User: The target is a DUF306 domain-containing protein from Pseudomonadota.

Target sequence: MAAAPDPAVLGAWRIEQARSEPLLDRSAARVDFGPDGQLAGNGSCNTLRGRYTLSGNTLKIGPIVTTRMACATPTMEQEDRVLTALERAATARVPPHGFLTLADADGAVLLRASRIGAKP

Starting nanobody sequence: QLQLVESGGGLVQAGGSLRLSCTASGSARVMGWFRQGPGKEREFVAVISWDKGSTYYVDSVKGRFTISRDNAKNTLYLQMNSLKSEDTAVYYCAASLGAWIGRSFYWGKGTRVTVSS

Computed backbone of the complex, before any changes:
Amino acid sequence: MAAAPDPAVLGAWRIEQARSEPLLDRSAARVDFGPDGQLAGNGSCNTLRGRYTLSGNTLKIGPIVTTRMACATPTMEQEDRVLTALERAATARVPPHGFLTLADADGAVLLRASRIGAKP
Amino acid sequence: QLQLVESGGGLVQAGGSLRLSCTASGSARVMGWFRQGPGKEREFVAVISWDKGSTYYVDSVKGRFTISRDNAKNTLYLQMNSLKSEDTAVYYCAASLGAWIGRSFYWGKGTRVTVSS
Repeated sequence: MAAAPDPAVLGAWRIEQARSEPLLDRSAARVDFGPDGQLAGNGSCNTLRGRYTLSGNTLKIGPIVTTRMACATPTMEQEDRVLTALERAATARVPPHGFLTLADADGAVLLRASRIGAKP
Repeated sequence: QLQLVESGGGLVQAGGSLRLSCTASGSARVMGWFRQGPGKEREFVAVISWDKGSTYYVDSVKGRFTISRDNAKNTLYLQMNSLKSEDTAVYYCAASLGAWIGRSFYWGKGTRVTVSS
């Protein structure tokens, strides 16, 4: 039985920064952490789907499936950074009134995101 | 470069079962199955993380299809049970050297599955 997700990560998040690079303005990049362990979102160009588990701060994201659209090169490079950040993520933290922060196993920040809408 | 060879397709009656196999010529990090039905775009079916064995399925096949792998044989399987006419398609094995599967990955030639009523 998978552990229940931390309520603080639940919901939709606009990705602001991935792998030390701020994202382009009006980026479509987002992730949604669903209550049943479903991961959904957009890497910048392509939609993404998968599953996750979260136990305490330990985050495990399973295999990610994307659509196959082609966009402009800067958008595709940004998408690769977003997907790589999700792949490498090992911890998730959401301080009160702060950004969602995903980090690798060594504590290096991989992705920062702001909540879209009300906390579920 | 990375070669994928599917087998196991055929004609089966609705409610029946088939097991598809896909042998890879080398290592991949993620492998999966896609299918293309008559007049449709190729669609995702199931995917497995090779090292960890975690899986993800499209909703329409959950509970009926099981993806698995045999690391020693570099072989991916899809066990398809309770088949429906809607499952009629060419099934393609896919593999990615990255941790996600979508654009820019390897395909097999496909194996045809026909489900008759």

Reply: All structures and binding effects here are computed estimates that experiments would have to confirm.

User: Numbering sequentially along each chain, what does Tyr56→Gln do to the nanobody?

Reply: It is predicted to destabilize the complex greatly. Tyr56, just past CDR2, lies against the target's Arg49, Gly50 and Arg51, whereas the glutamine mutant has no reliably predicted binding mode. A broad aromatic ring probably covers these arginines in a way that a flexible amide cannot. The starting design remains the parent.

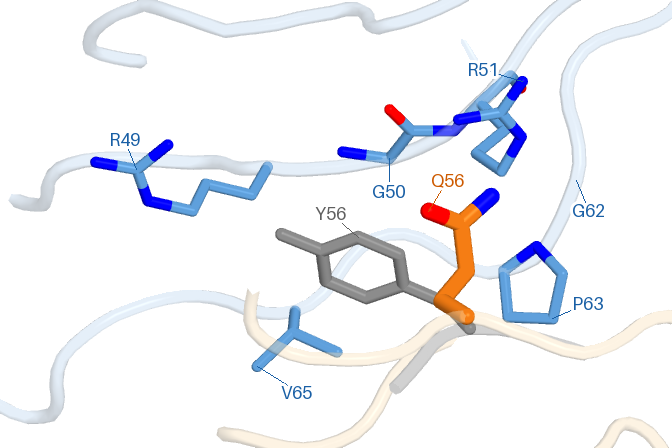
Tyr56→Gln near target Arg49, Gly50 and Arg51, with the old side chain gray, the new one orange and target residues blue. Dashes in these pictures mark polar contacts in a single prediction; only those that persist from model to model count as bonds in the text.

User: What about Ser49→Lys in the binder's CDR2?

Reply: The calculation strongly disfavors it. The small serine rests on the target's Pro63, and with lysine the nanobody cannot be placed with confidence. A long, positive side chain may be both too bulky for this spot and poorly matched to a target face rich in basic residues.

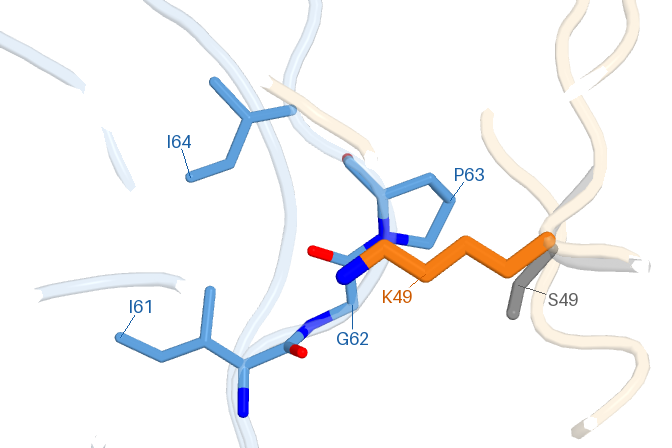
Ser49→Lys, laid onto the parent's pose, beside target Ile61 through Ile64.

User: How does Arg29→Glu in CDR1 fare?

Reply: This mutant is predicted to bind far worse. In the parent, Arg29 forms a salt bridge with Glu87 on a target helix. Reversing the charge plausibly turns attraction into repulsion, though the mutant's pose is too uncertain to show that.

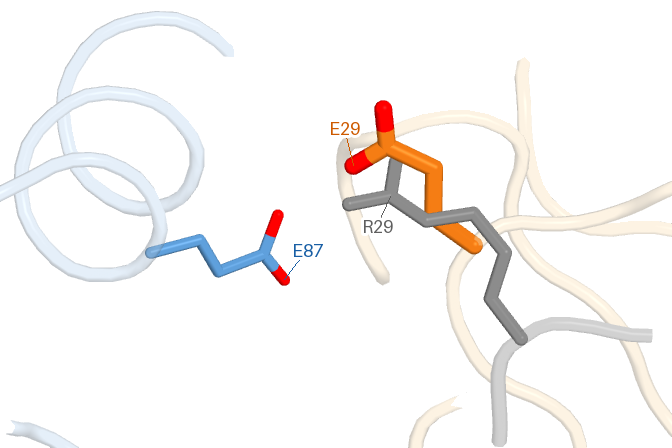
Arg29→Glu with target Glu87.

User: And Trp100→Ile in CDR3?

Reply: It is predicted to be beneficial, and this mutant becomes the parent. Tryptophan contacts Ile64 on a target strand and Leu83 on the helix. Isoleucine keeps both, and adds packing and a backbone hydrogen bond to the target's Glu87.

The surroundings shift too. Binder Ala99 pairs its backbone with target Ile64, binder Asp51 forms a salt bridge with target Lys60, and binder Phe34 replaces Val47 against target Val65. Binder Arg42 no longer sits near the like-charged target Arg68, while binder Arg29 loses its salt bridge. The smaller hydrophobic side chain may let the loop settle more closely along the strand.

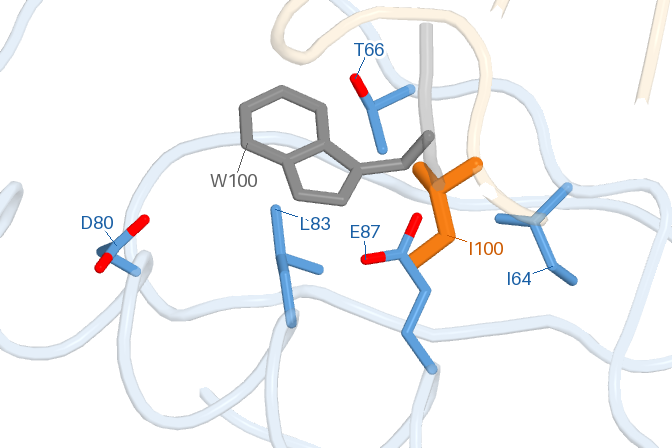
Trp100→Ile among target Ile64, Leu83 and Glu87.

User: On that parent, what happens with Val47→Leu?

Reply: The prediction is strongly deleterious. Val47, at the approach to CDR2, touches the target's Pro63, and no dependable complex emerges with leucine. Both residues are hydrophobic, so leucine's extra length or different branching is the likely difficulty.

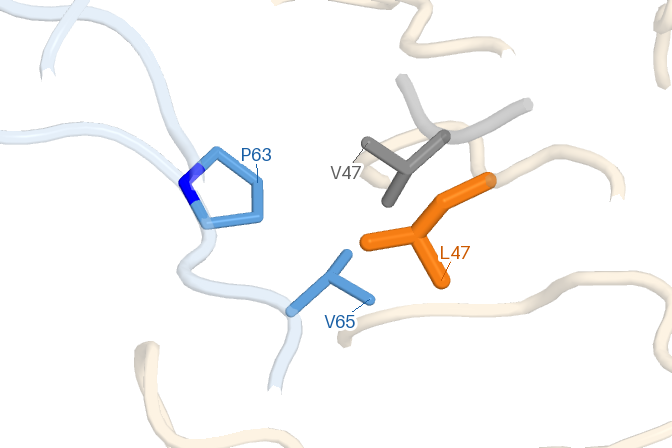
Val47→Leu beside target Pro63 and Val65.

User: What does Ile100→Val do?

Reply: It is predicted to bind worse, so isoleucine stays. Valine retains the contacts with target Ile64 and Glu87, including the backbone hydrogen bond, but touches Thr66 instead of Leu83. Binder Ala99 also gains contact with that glutamate. Reaching across to Leu83 appears to be worth more than these additions.

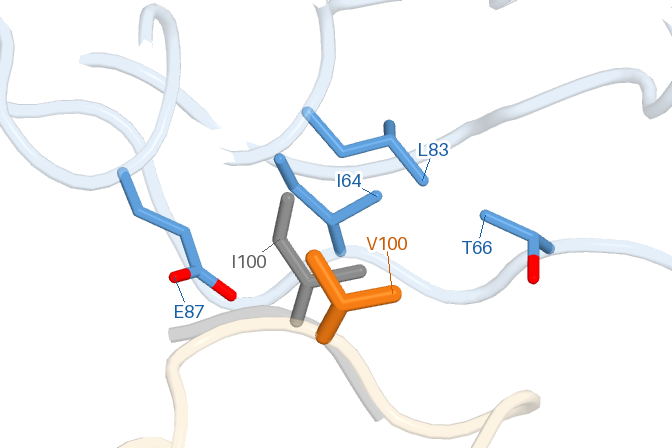
Ile100→Val with target Ile64, Thr66, Leu83 and Glu87.

User: How about Asp51→Phe in the binder's CDR2?

Reply: It is heavily disfavored by the calculation. Phenylalanine cannot make the aspartate's salt bridge to target Lys60, and the mutant's placement becomes uncertain. The cause could be the missing charge, a large nonpolar ring in a polar setting, or both.

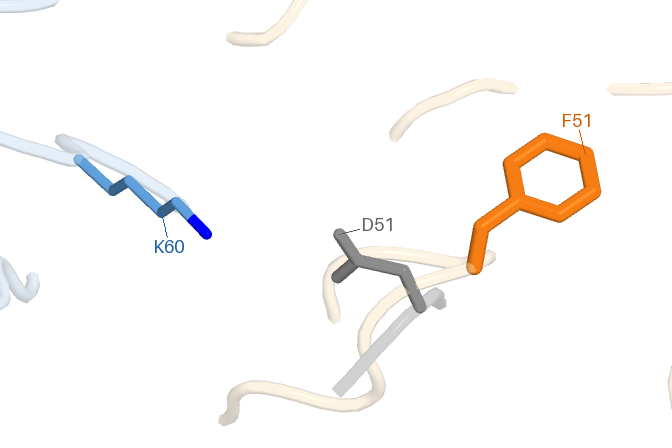
Asp51→Phe with target Lys60.

User: What is the effect of Phe105→Trp, toward the end of CDR3?

Reply: A large destabilization of the complex is predicted. Phe105 only grazes the target's Arg68 in this parent, and tryptophan leaves no trustworthy pose. Such a light contact does not explain so large an effect, although the bigger ring may be hard to accommodate.

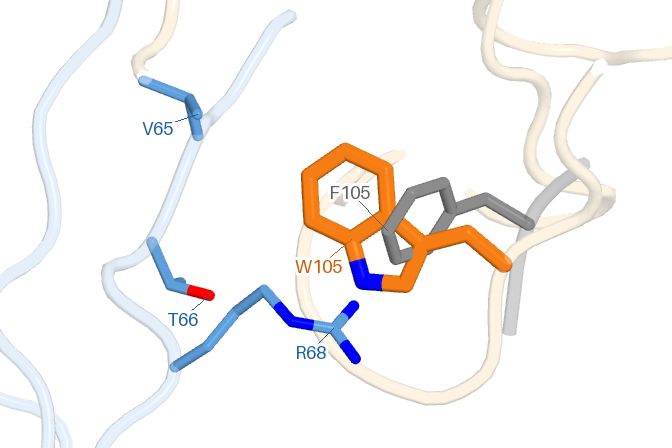
Phe105→Trp near target Val65, Thr66 and Arg68.

User: Back at binder position 49, what about Ser49→Arg?

Reply: This mutant is predicted to bind much worse. As with lysine, the serine's contact with target Pro63 gives way to a complex that cannot be modelled reliably. Together, the two results suggest that long, positive side chains do not suit this position.

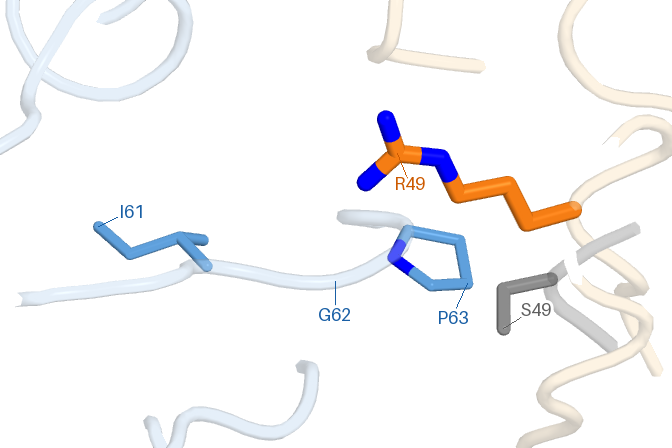
Ser49→Arg beside target Ile61, Gly62 and Pro63.

User: And Ser49→Asp?

Reply: The calculation favors it, so the parent now carries Ser49→Asp + Trp100→Ile. Aspartate sits against target Pro63 just as serine does, while the salt bridge between binder Asp51 and target Lys60 disappears. These contacts do not account for the gain. One possibility is that a short, negative side chain fits the space and complements the generally basic surface.

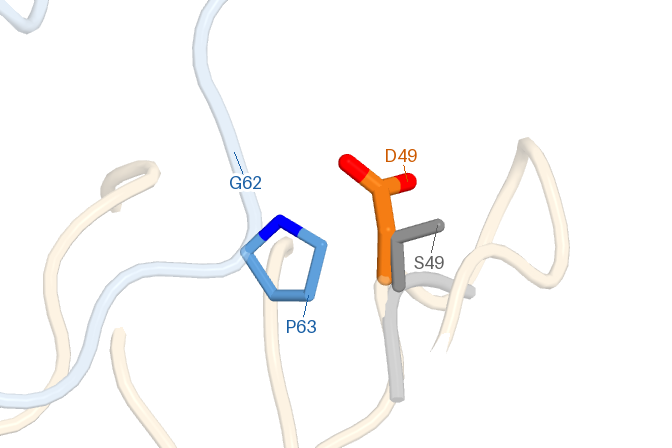
Ser49→Asp beside target Gly62 and Pro63.

User: What does Ile101→Asn do in CDR3?

Reply: It is predicted to be highly deleterious. Ile101 hydrogen bonds, backbone to backbone, with the target's Ile64 and Thr66, and it also leans on Val65. Asparagine could in principle make the same backbone bonds, yet it yields no convincing binding mode. The hydrophobic side chain probably helps hold the backbone in register.

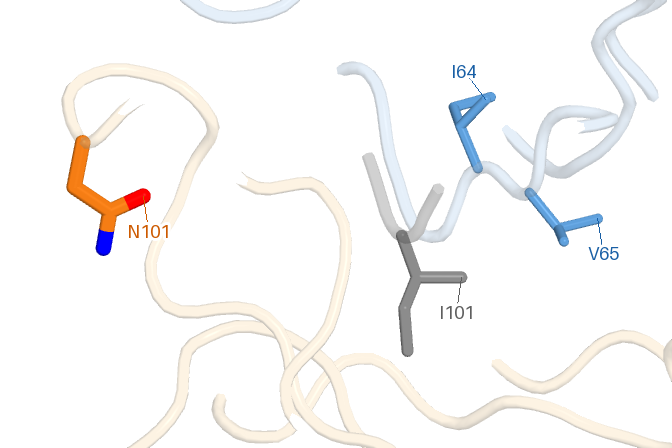
Ile101→Asn, laid onto the parent's pose, with target Ile64 and Val65.

User: How does Ile101→Val compare with the parent?

Reply: It too is predicted to bind far worse. Valine keeps the backbone bond to target Ile64 but loses the one to Thr66, along with the Val65 contact. Binder Arg103 also loses its hydrogen bond to the backbone of target Asp80. Removing a single carbon seems enough to loosen the neighboring stretch of CDR3.

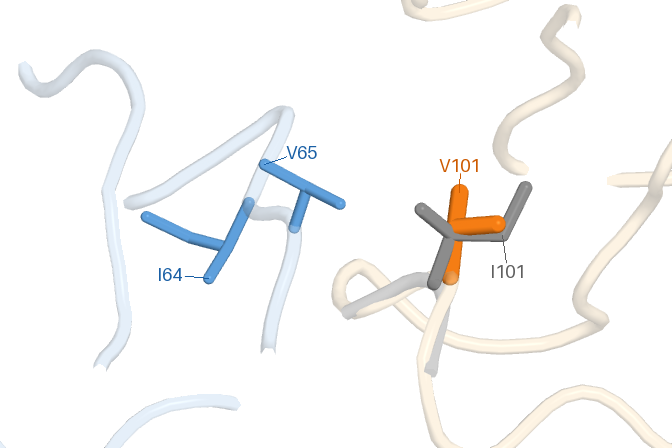
Ile101→Val with target Ile64 and Val65.

User: What about Ile100→Thr?

Reply: The calculation strongly disfavors this mutation. Threonine touches target Ile64 and Thr66 and hydrogen bonds to Glu87, but gives up isoleucine's packing against Leu83 and Glu87. Although binder Ala99 gains contact with that glutamate, binder Phe34 leaves target Val65, and binder Arg103 loses its hydrogen bond and salt bridge to target Asp80. Threonine is about the size of valine, so its larger penalty suggests that polarity is costly here.

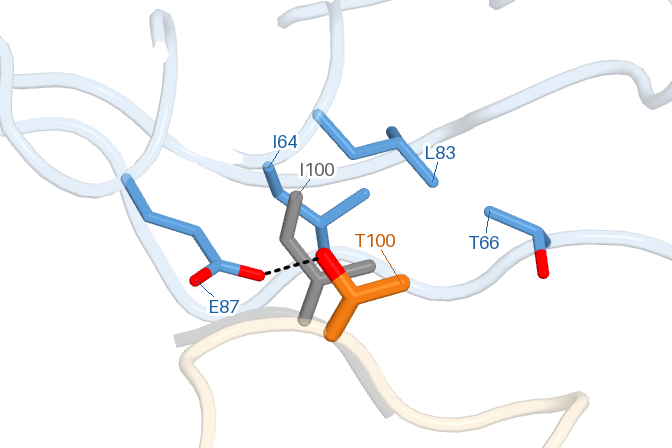
Ile100→Thr among target Ile64, Thr66, Leu83 and Glu87.

User: What happens with Asp49→Thr in the binder?

Reply: It is predicted to destabilize the complex severely. Aspartate contacts target Pro63, while the threonine mutant has no well-defined placement. Loss of charge is unlikely to be the whole reason, because neutral serine supports a pose in earlier parents. Threonine's branch next to the backbone may crowd the site.

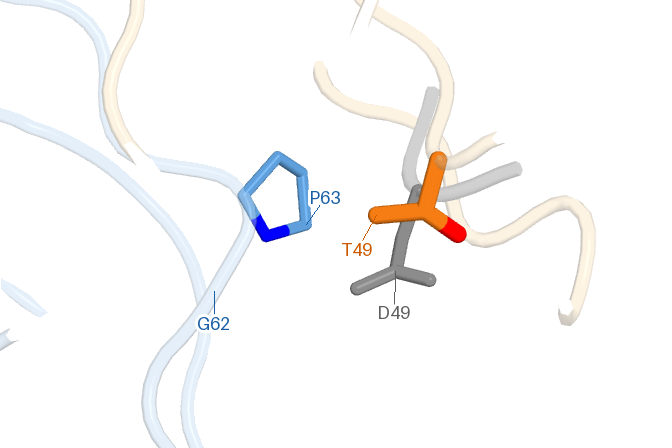
Asp49→Thr near target Gly62 and Pro63.

User: And Ala99→Ile in CDR3?

Reply: It is predicted to be roughly neutral, and the parent keeps alanine. Both residues pair with the backbone of target Ile64. Isoleucine adds packing against target Ile61, Gly62 and Glu87, and binder Arg103 also comes to rest on Glu87. However, the backbone hydrogen bonds from binder positions 99 and 100 to that glutamate are lost, so the gains and losses may cancel.

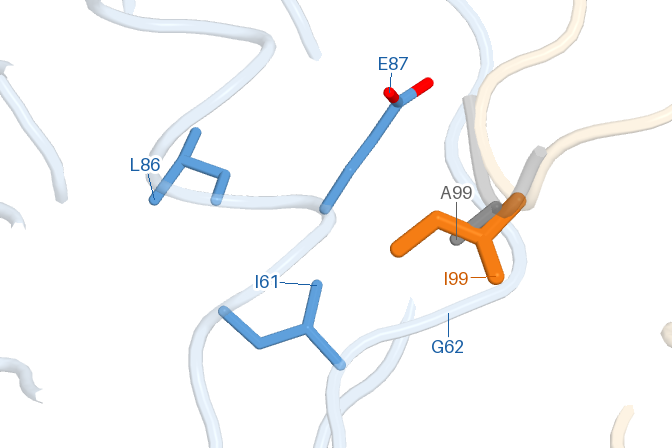
Ala99→Ile with target Ile61, Gly62, Leu86 and Glu87.

User: How does Phe105→Asp fare?

Reply: It is predicted to stabilize the complex, making Ser49→Asp + Trp100→Ile + Phe105→Asp the parent. Where phenylalanine simply lies against Arg68 in a target loop, aspartate forms a salt bridge with it. Binder Ile101 loses its contact with target Val65, but the charge pairing apparently outweighs that.

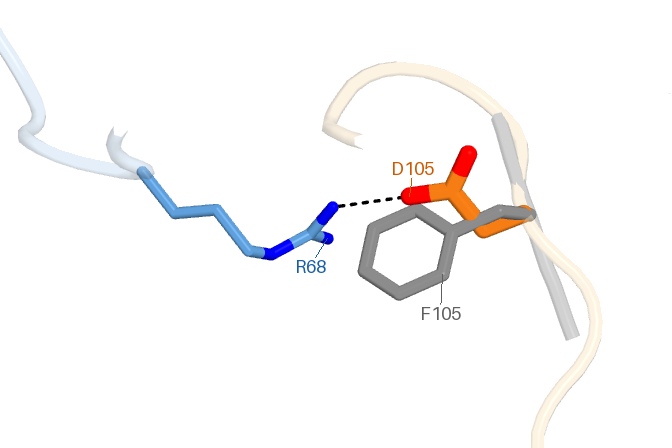
Phe105→Asp with target Arg68.

User: What does Ala99→Gly do?

Reply: This mutant is predicted to bind worse. Glycine preserves alanine's backbone bonds to target Ile64 and Glu87, and binder Ser54 gains a hydrogen bond to the backbone of target Gly62. Yet hydrogen bonds from binder Arg29 to target Ile61 and from binder Ile100 to target Glu87 vanish. Glycine's flexibility may leave nearby residues less well positioned.

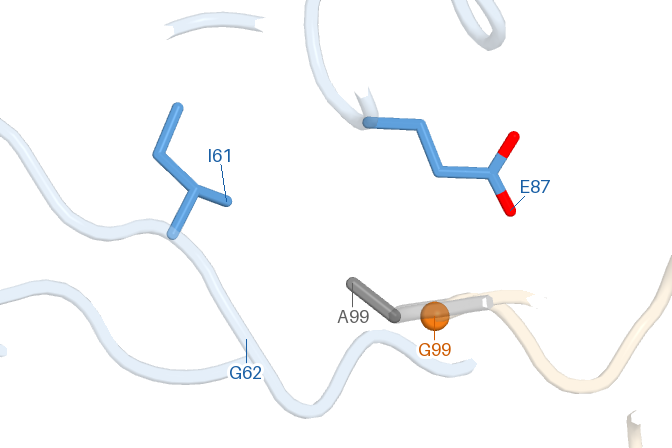
Ala99→Gly near target Ile61, Gly62 and Glu87.

User: And its neighbor, Gly98→Leu?

Reply: The calculation disfavors it. Glycine makes only glancing contact with target Glu87, whereas leucine packs against it. In exchange, binder Ile100 loses its packing and backbone bond to that glutamate, and binder Arg29 loses its bond to the backbone of target Ile61. The added bulk seems to displace more useful interactions.

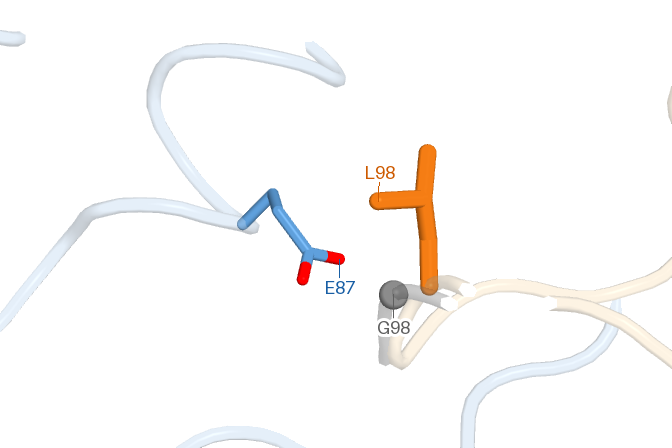
Gly98→Leu with target Glu87.

User: Which design comes out best overall?

Reply: Ser49→Asp + Trp100→Ile + Phe105→Asp is predicted to bind far better than the starting nanobody, and its interface is modelled with confidence.

Its sequence is: QLQLVESGGGLVQAGGSLRLSCTASGSARVMGWFRQGPGKEREFVAVIDWDKGSTYYVDSVKGRFTISRDNAKNTLYLQMNSLKSEDTAVYYCAASLGAIIGRSDYWGKGTRVTVSS

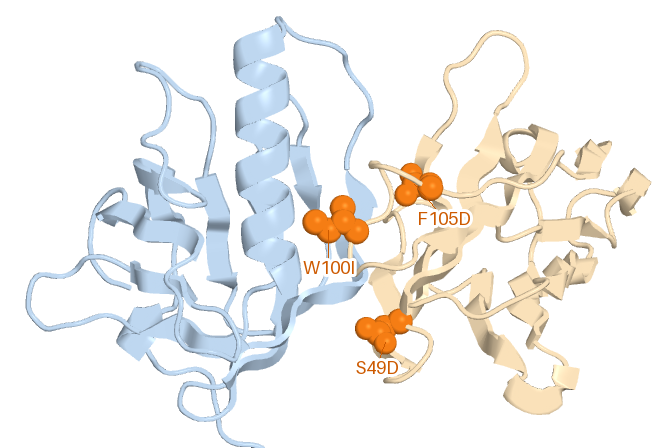
The whole final complex, with the target pale blue, the binder pale orange and side chains that differ from the start as orange spheres.

User: What does this target want from a binder?

Reply: The predictions favor a CDR3 that runs along the target's strand, with binder Ala99 and Ile101 bonding to the backbone of target Ile64, and Ile101 also to Thr66. Isoleucine is the preferred residue among those tried at both 100 and 101, and at 100 it spans target Ile64 and Leu83. Glycine suits position 98, while 99 accepts alanine or isoleucine.

Around this core, the calculations favor complementary charges. Binder Asp105 pairs with target Arg68. Binder Arg103 forms salt bridges with target Asp80 and Glu87, although no mutation tests its contribution. Binder Val30, Phe44, Val47 and Asp49 cover the target's Pro63 and Val65 patch, with valine preferred to leucine at 47 and a short acid preferred at 49. The aromatic binder Tyr56 lies over target Arg49 through Arg51, and binder Arg29 bonds to the backbone of target Ile61.

On the binder, the predictions argue against long positive residues or threonine at 49, added bulk at 47, 51, 98 or 105, and shorter or polar residues at 100 and 101. They also disfavor tryptophan at 100, glycine at 99, glutamate at 29 and glutamine at 56.